# Substitutions in a nanobody designed against a Xylariales RNase III domain-containing protein

The starting design was a 126-residue nanobody (VHH), modelled with all three complementarity-determining regions (CDRs) against helices and loops of an RNase III domain-containing protein from Xylariales. Every structure and binding outcome described here was computed rather than measured.

Target sequence: MIQNPISPPPELPMMDKATKLEAAQQAIGYRFNDPHLLWEALQASGSGVDSIDGRTVAEGNKQLALVGDKVLALHLALIGREQGERVEQINDRISARSRNARLQEICDGSGLTACIQNNPSQGGVVQPRTKTAAVEAVVAAAHCDGGMQAAETVMRNLGIV

Starting design: EVQLLESGGGLVQAGDSLRLSCAASGRTDSIWAMGWFRQAPGKEREFVAAIQRFGGLTYYADSVKGRFTISRDNAKNTVYLQMNSLKPEDTAIYYCAARKVFNFLSLYSTDGVDYWGQGTQVTVSS

Modelled complex:
């Protein structure tokens, strides 16, 4: 049956866990050895998921996001050093590449926003802070799963480095 | 807005190769992914291939895997589709497509495409 042209465009489908994990791995170009790490990284605060693989995740992905913030800074600093940049230039590189607005643009453009297990009280709206945290947390999860090389791969595929 | 201009179509024999180009102009910094759909006579547009803006990540329909290669030149805002070992079943109008948001789950759907080219005809005779 031909779709009625007056009908509103279809919304993004509601995705189950397995679908979110697959879509996220495709968006970042990295396949996890331990998908529990990725699932934790996709948790917004208040998502309703309280534990993952026996680990309590009381604040969603915030712990991973904190780790991810440092992993981003580490890789960006190493690149600046290898390029012979002065310390001020290295700090400017870190600030420019890890700005909240930039990470939010990456989250949306890459398709990660749709993979986030969002807080159900948000009415389907993923807050800017949640987008920033998800990008940081995915990088951290890759680091925990496959070390610095995995984190660098994800950062490059997302256009952070 | 973004404009997409395809080129490279034509008439070829089965087994031949063709290379399609799609040049993007306008506000191309908003584009996260580009790719190709095709429409054979009497059929709906179907996904062929896509490439993300960063990292070079590529995606292919099963029917073209191993025969078609998508690539891009970011300096020229241009995407290419190298089509090898062409078959009569590849006969179609090939449309360039651009997306502001990449979503793997809607990869095959036209609903997520933000901009379309005018199309270029590829005809493969046996």
């Amino acid at each position: 049956m031909i779709q009625n042209p007056i009908s509103p465009p279809p919304e993004l489908p509601m995705m189950d866990k397995a679908t979110k994990l697959e879509a996220a791995q495709q968006a970042i170009g990295y396949r996890f050895n331990d998908p529990h790490l990725l699932w934790e990284a996709l948790q917004a605060s208040g998502s309703g998921v309280d534990s993952i693989d026996g680990r309590t995740v009381a604040e969603g992905n915030k712990q991973l996001a904190l780790v991810g913030d440092k992993v981003l800074a580490l890789h960006l600093a190493l690149i600046g050093r290898e390029q012979g940049e002065r310390v001020e230039q290295i700090n400017d590189r870190i600030s420019a590449r890890s700005r909240n607005a930039r990470l939010q643009e990456i989250c949306d453009g890459s398709g990660l926003t749709a993979c986030i297990q969002n807080n159900p009280s948000q009415g389907g709206v993923v807050q800017p802070r949640t987008k920033t945290a998800a990008v940081e947390a995915v990088v951290a999860a890759a680091h925990c799963d496959g070390g610095m090389q995995a984190a660098e791969t994800v950062m490059r595929n997302l256009g952070i480095v | 807005e973004v404009q997409l201009l395809e080129s490279g179509g034509g008439l070829v024999q089965a087994g031949d190769s063709l290379r399609l180009s799609c040049a993007a102009s306008g506000r191309t910094d908003s584009i996260w992914a580009m790719g190709w759909f095709r429409q054979a006579p009497g059929k709906e547009r179907e996904f062929v291939a896509a490439i993300q803006r960063f990292g070079g990540l590529t995606y292919y329909a099963d029917s073209v895997k191993g025969r078609f290669t998508i690539s891009r030149d970011n300096a020229k805002n241009t995407v290419y589709l190298q089509m090898n070992s062409l078959k009569p079943e590849d006969t179609a109008i090939y449309y360039c497509a651009a997306r502001k948001v990449f979503n793997f789950l809607s990869l095959y759907s036209t609903d997520g495409v933000d901009y379309w080219g005018q199309g270029t005809q590829v005809t493969v005779s046996s």

Residues are numbered sequentially along each chain, not by an antibody scheme. In CDR1, Trp32 lay against target Ile106, Gly109 and Ser110 and hydrogen-bonded to the Gly109 backbone. In CDR2, Phe54 rested on target Gly159, Leu57 met target Gly29 and Asn157, and Tyr59 bonded to the backbone of target Gln26. In CDR3, Phe102 formed backbone-to-backbone hydrogen bonds with target Gly109 and Gly111 and contacted Ser110. Binder Phe104 covered target Gln26, and binder Leu105 sat against target Met15, Thr19 and Ala23.

(1) With F104H applied, predicted binding was greatly reduced. Binder Phe104 had rested on target Gln26, and the variant could not be placed reliably. Histidine is smaller and more polar, so the position probably needed a hydrophobic ring.

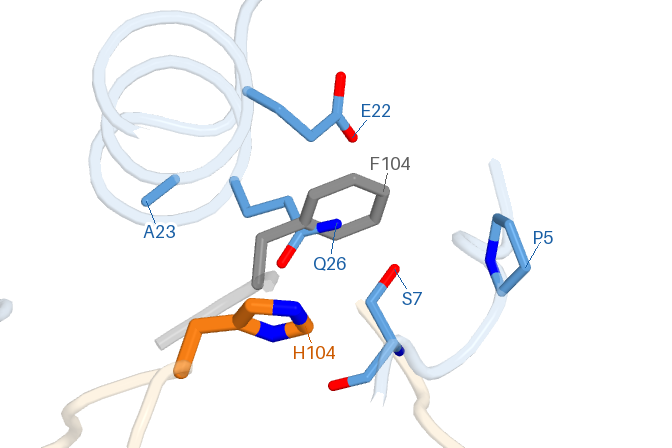
F104H near target Glu22, Ala23 and Gln26, with the old side chain gray, the new one orange and target residues blue. The close-ups each come from a single predicted structure, whose polar contacts are dashed; the text goes by what most predictions agree on, which may be fewer bonds.

(2) Y59M in the binder's CDR2 greatly weakened predicted binding, leaving no dependable pose. Methionine lacks both the ring of Tyr59 and its hydroxyl, so losing the hydrogen bond to the target Gln26 backbone was a plausible cause.

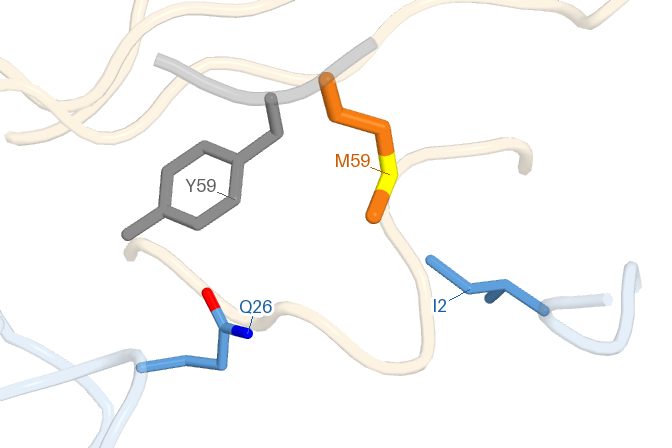
Y59M beside target Ile2 and Gln26.

(3) Predicted affinity following W32G, G55I and N103Y fell sharply relative to the starting design, and the binder's placement became uncertain. Glycine removed the indole that had covered target Ile106, Gly109 and Ser110. Binder Gly55 had only grazed target Arg156 and Asn157, and binder Asn103 had no stable contact. The missing indole was a likely cause, although it was not tested alone.

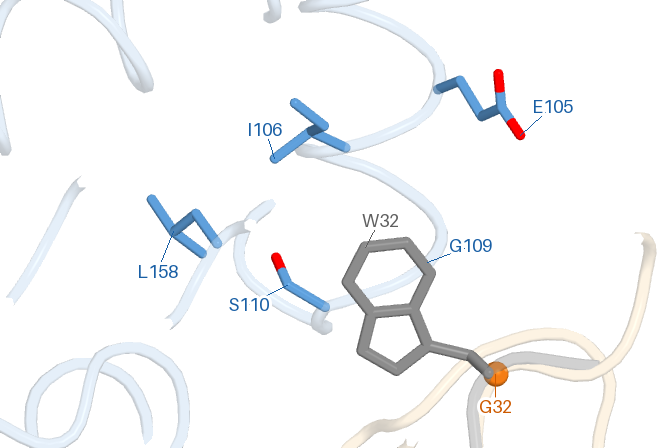
W32G overlaid on the earlier pose, near target Ile106, Gly109 and Ser110.

(4) The variant carrying Y108F and G112N was predicted to be a stronger binder than the starting design. These CDR3 substitutions removed a hydroxyl and added an amide, but neither position contacted the target steadily before or after, and binder Leu105 lost its packing against target Ala23. The contacts did not explain the gain. Both substitutions were carried forward.

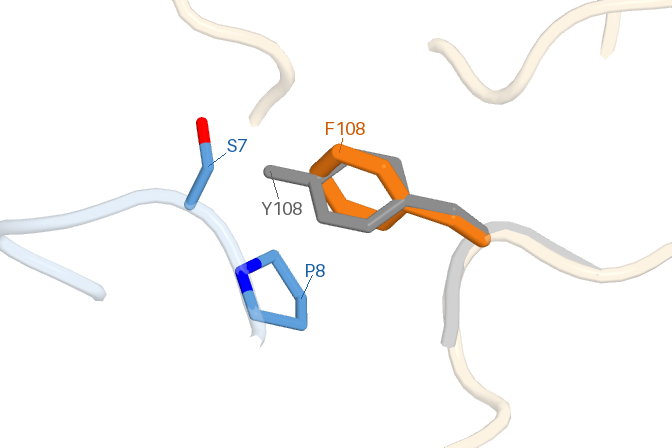
Y108F near target Ser7 and Pro8, with the old binder overlaid on the new pose.

(5) With G55A applied, predicted binding was enhanced, and this variant became the best design so far. Where glycine had only brushed target Arg156 and Asn157, alanine settled against Asn157, suggesting room for a methyl group. Binder Phe54 also gained contact with that asparagine, while binder Leu57 lost its packing against target Gly29 and Asn157. Binder Gln52 gained a hydrogen bond to the target Gln26 backbone, and binder Tyr59 switched from that backbone to the side chain.

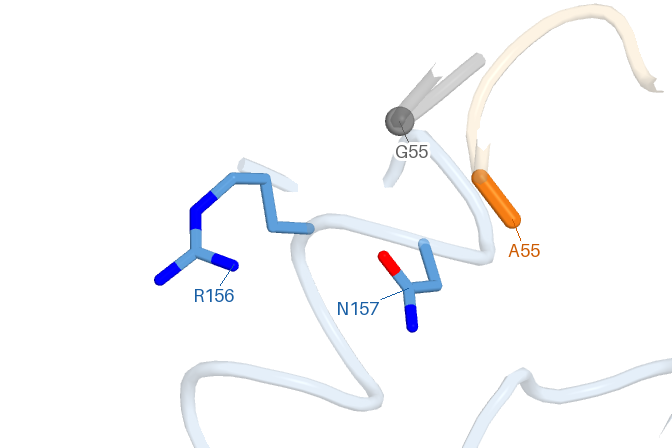
G55A beside target Arg156 and Asn157.

(6) L57K, K100N and F102S in the binder greatly weakened predicted binding, and no reliable pose emerged. Binder Phe102 had lain against target Gln26, Ala27 and Ser110, with a backbone bond to Gly109, whereas binder Leu57 and Lys100 had made only glancing contacts. Serine could keep a backbone bond but not the ring's packing, which may have contributed to the loss.

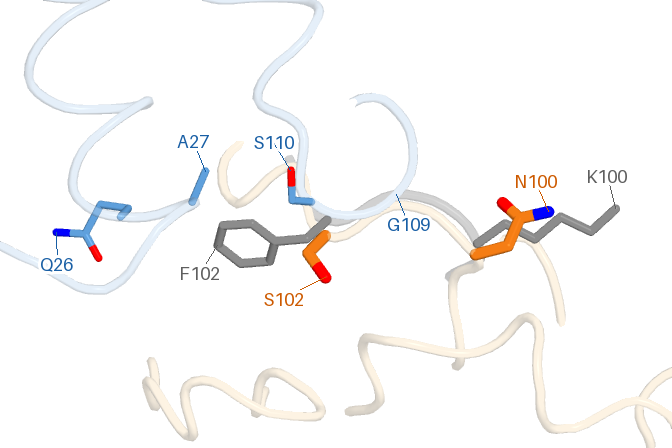
F102S and K100N overlaid on the earlier pose, near target Gln26, Ala27, Gly109 and Ser110.

(7) Computed affinity following V101H dropped far below that of the best design so far. Valine had only skimmed target Asp108, Gly109 and Gly111, which did little to explain why the variant lacked a dependable pose. The larger, polar ring may have disturbed the backbone pairing of neighbouring binder Phe102.

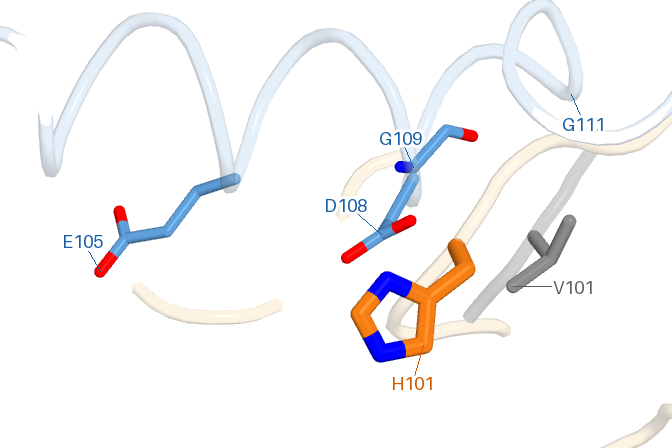
V101H near target Asp108, Gly109 and Gly111.

(8) As a variant of the best design so far, F54V was predicted to be a much weaker binder, with no trustworthy placement. The phenyl ring had spanned target Asn157, Leu158 and Gly159. Valine is also hydrophobic, but was probably too short to cover this stretch.

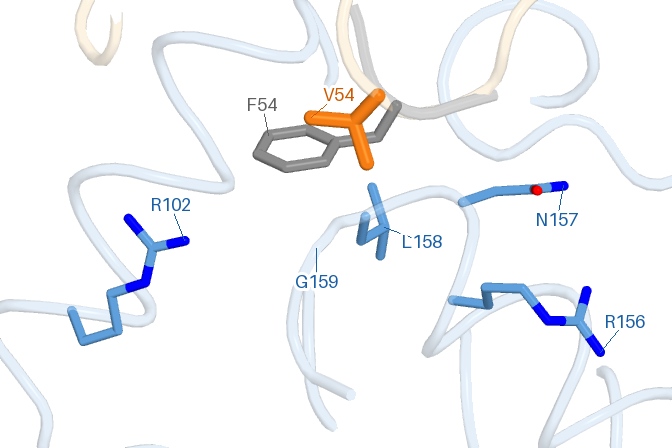
F54V overlaid on the earlier pose, near target Asn157, Leu158 and Gly159.

(9) With Q52R, A55G and N103F applied, modelled binding was enhanced, and all three were carried forward. Binder Gln52 had bonded to the backbone of target Gln26, whereas arginine reached those of Gln26, Ala27 and Asn157, as suits a long side chain with several hydrogen-bond donors. Binder Phe103 met target Met15 and Ala114, a hydrophobic patch that asparagine had left unused. The restored Gly55 again only grazed target Arg156 and Asn157. The pose shifted, bringing binder Trp32 onto target Leu158 and binder Leu57 onto target Asn157. Binder Phe54 left that asparagine, and target Gln26 lost its bond to binder Tyr59 and its packing with binder Phe102. The arginine and phenylalanine both plausibly helped, but their contributions were not separated.

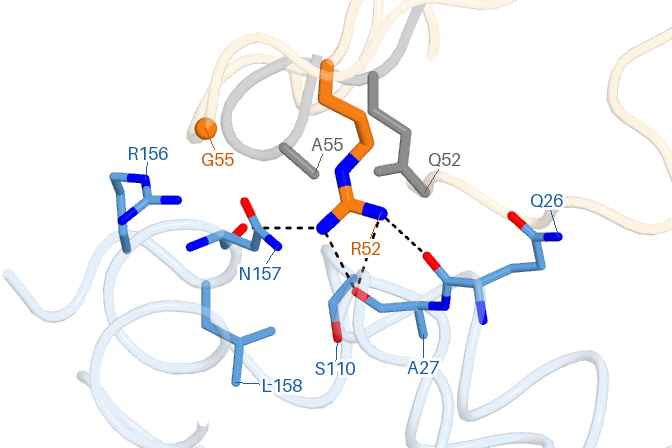
Q52R and A55G near target Gln26, Ala27, Arg156 and Asn157.

(10) F54Y, G55Y and K100H in the binder greatly weakened predicted binding and left the pose unresolved. Binder Phe54 had rested on target Leu158 and Gly159, while binder Gly55 and Lys100 had touched the target only lightly. An added hydroxyl and an adjacent new ring may have crowded CDR2, although K100H could also have contributed.

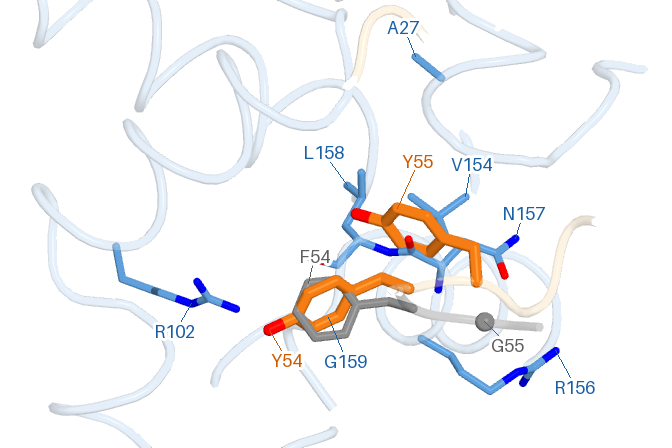
F54Y and G55Y overlaid on the earlier pose, near target Arg156, Asn157, Leu158 and Gly159.

(11) Expected affinity following F102Q and L105H decreased steeply, and the complex could not be modelled with confidence. Binder Phe102 had contacted target Ser110 and paired with the Gly109 and Gly111 backbones, while binder Leu105 had again been resting on target Ala23. Both replacements were more polar and probably packed less well.

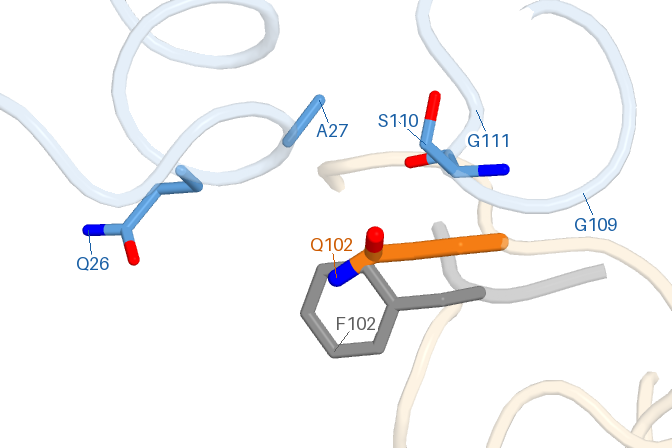
F102Q overlaid on the earlier pose, near target Gly109, Ser110 and Gly111.

(12) The W32R variant was predicted to bind much more weakly than the best design so far and had no reliable pose. Tryptophan had covered target Ile106, Gly109, Ser110 and Leu158. This uncharged patch apparently suited a broad, flat ring better than a flexible, charged chain.

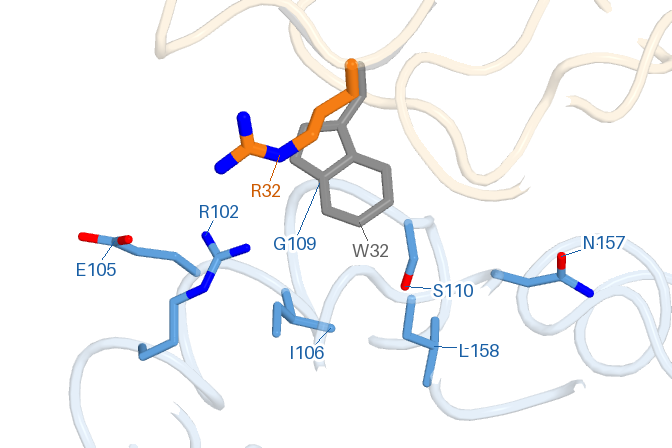
W32R overlaid on the earlier pose, near target Ile106, Gly109, Ser110 and Leu158.

(13) With G55R and N112I applied, predicted binding was greatly reduced, and placement became uncertain. Binder Gly55 had bordered target Arg156 and Asn157, so arginine may have brought crowding or charge repulsion. Binder Asn112 had no steady target contact, but an indirect effect of replacing it could not be excluded.

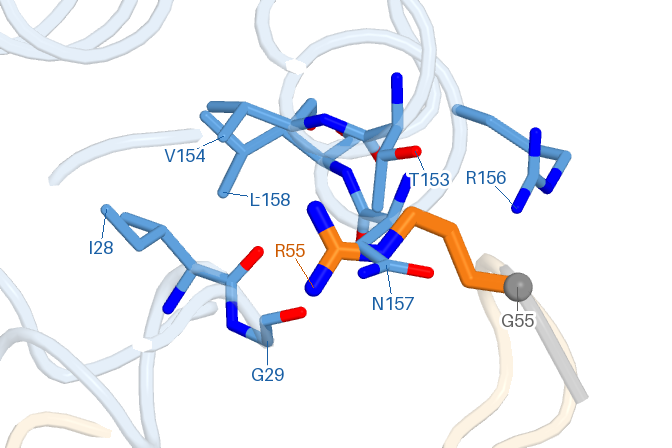
G55R overlaid on the earlier pose, near target Arg156 and Asn157.

(14) G55W, F103Y and L105V in the binder greatly weakened computed binding. In a shifted pose, binder Trp55 lay against target Arg156, and binder Tyr103 met target Leu12 instead of Met15 and Ala114. The shorter Val105 traded leucine's packing on target Ala23 for faint contacts with that residue, Leu12, Met15 and Thr19. Binder Phe102 also lost its backbone bond to target Gly111. The new contacts apparently did not compensate for a loosened CDR3.

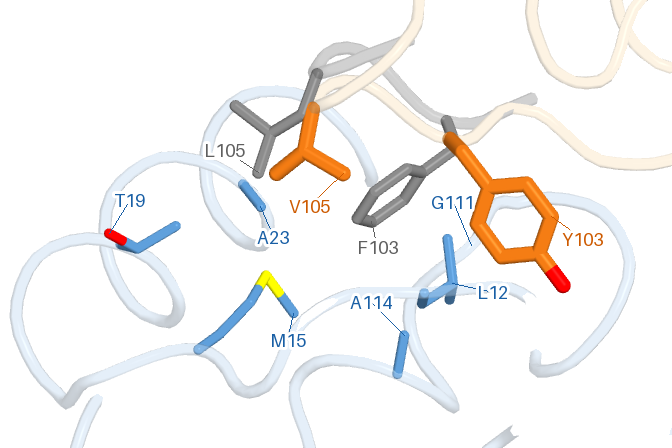
L105V and F103Y near target Leu12, Met15, Ala23 and Ala114.

(15) Predicted affinity following G55R, F103N and L105P fell far below that of the best design so far, with no dependable pose. The variant removed the side chains covering target Met15, Ala114 and Ala23, and again introduced a positive charge near target Arg156. Proline may also have distorted CDR3, and any of these changes could have been responsible.

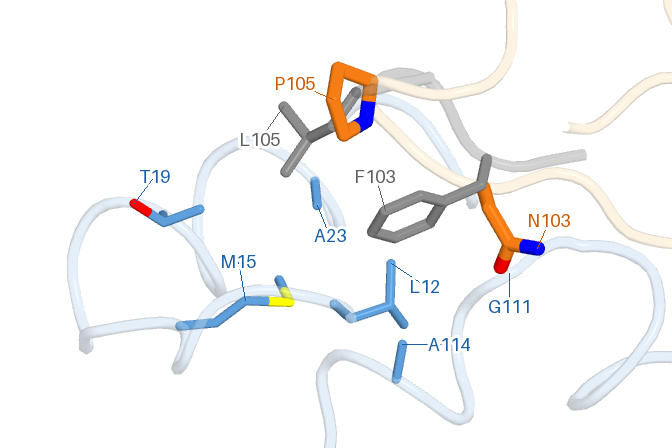
F103N and L105P overlaid on the earlier pose, near target Met15, Ala23 and Ala114.

(16) The variant carrying F54N and F102H was predicted to be a much weaker binder and could not be positioned reliably. Binder Phe54 had covered target Leu158 and Gly159, and binder Phe102 had lain along target Gly109 to Gly111. Replacing both with more polar groups probably cost hydrophobic packing.

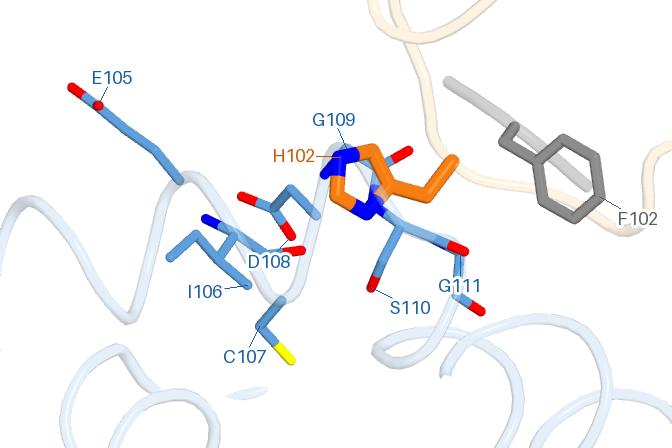
F102H overlaid on the earlier pose, near target Gly109, Ser110 and Gly111.

The best design overall was variant 9, which differed from the start by Q52R, N103F, Y108F and G112N. It was predicted to bind far better than the starting design, and its interface was modelled with confidence.

Final design: EVQLLESGGGLVQAGDSLRLSCAASGRTDSIWAMGWFRQAPGKEREFVAAIRRFGGLTYYADSVKGRFTISRDNAKNTVYLQMNSLKPEDTAIYYCAARKVFFFLSLFSTDNVDYWGQGTQVTVSS

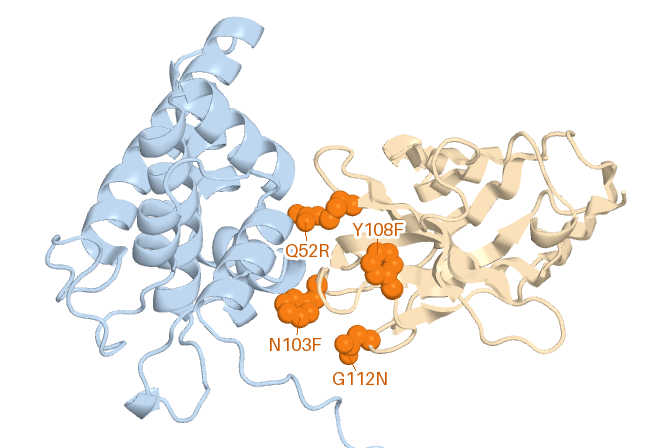
The final complex, with the target pale blue, the binder pale orange and side chains that differ from the start as orange spheres.

Against this target, the predictions favored hydrophobic rings on uncharged surface, together with hydrogen bonds to the target backbone. Single substitutions supported three aromatic binder residues: Trp32 on target Ile106, Gly109, Ser110 and Leu158; Phe54 on target Leu158 and Gly159; and Phe104 on target Gln26. They also favored binder Tyr59 over methionine and Val101 over histidine.

Evidence from combined substitutions, and so less certain, favored binder Arg52 bridging the backbones of target Gln26, Ala27 and Asn157. It likewise favored binder Phe102 along target Gly109 to Gly111, binder Phe103 on target Met15 and Ala114, and binder Leu105 on target Ala23. Binder Phe108 and Asn112 helped as a pair without steady contact.

At binder position 55, the predictions favored glycine or alanine, as every larger residue appeared in a much poorer variant, though never alone. They consistently disfavored making the hydrophobic contact residues smaller, more polar or charged.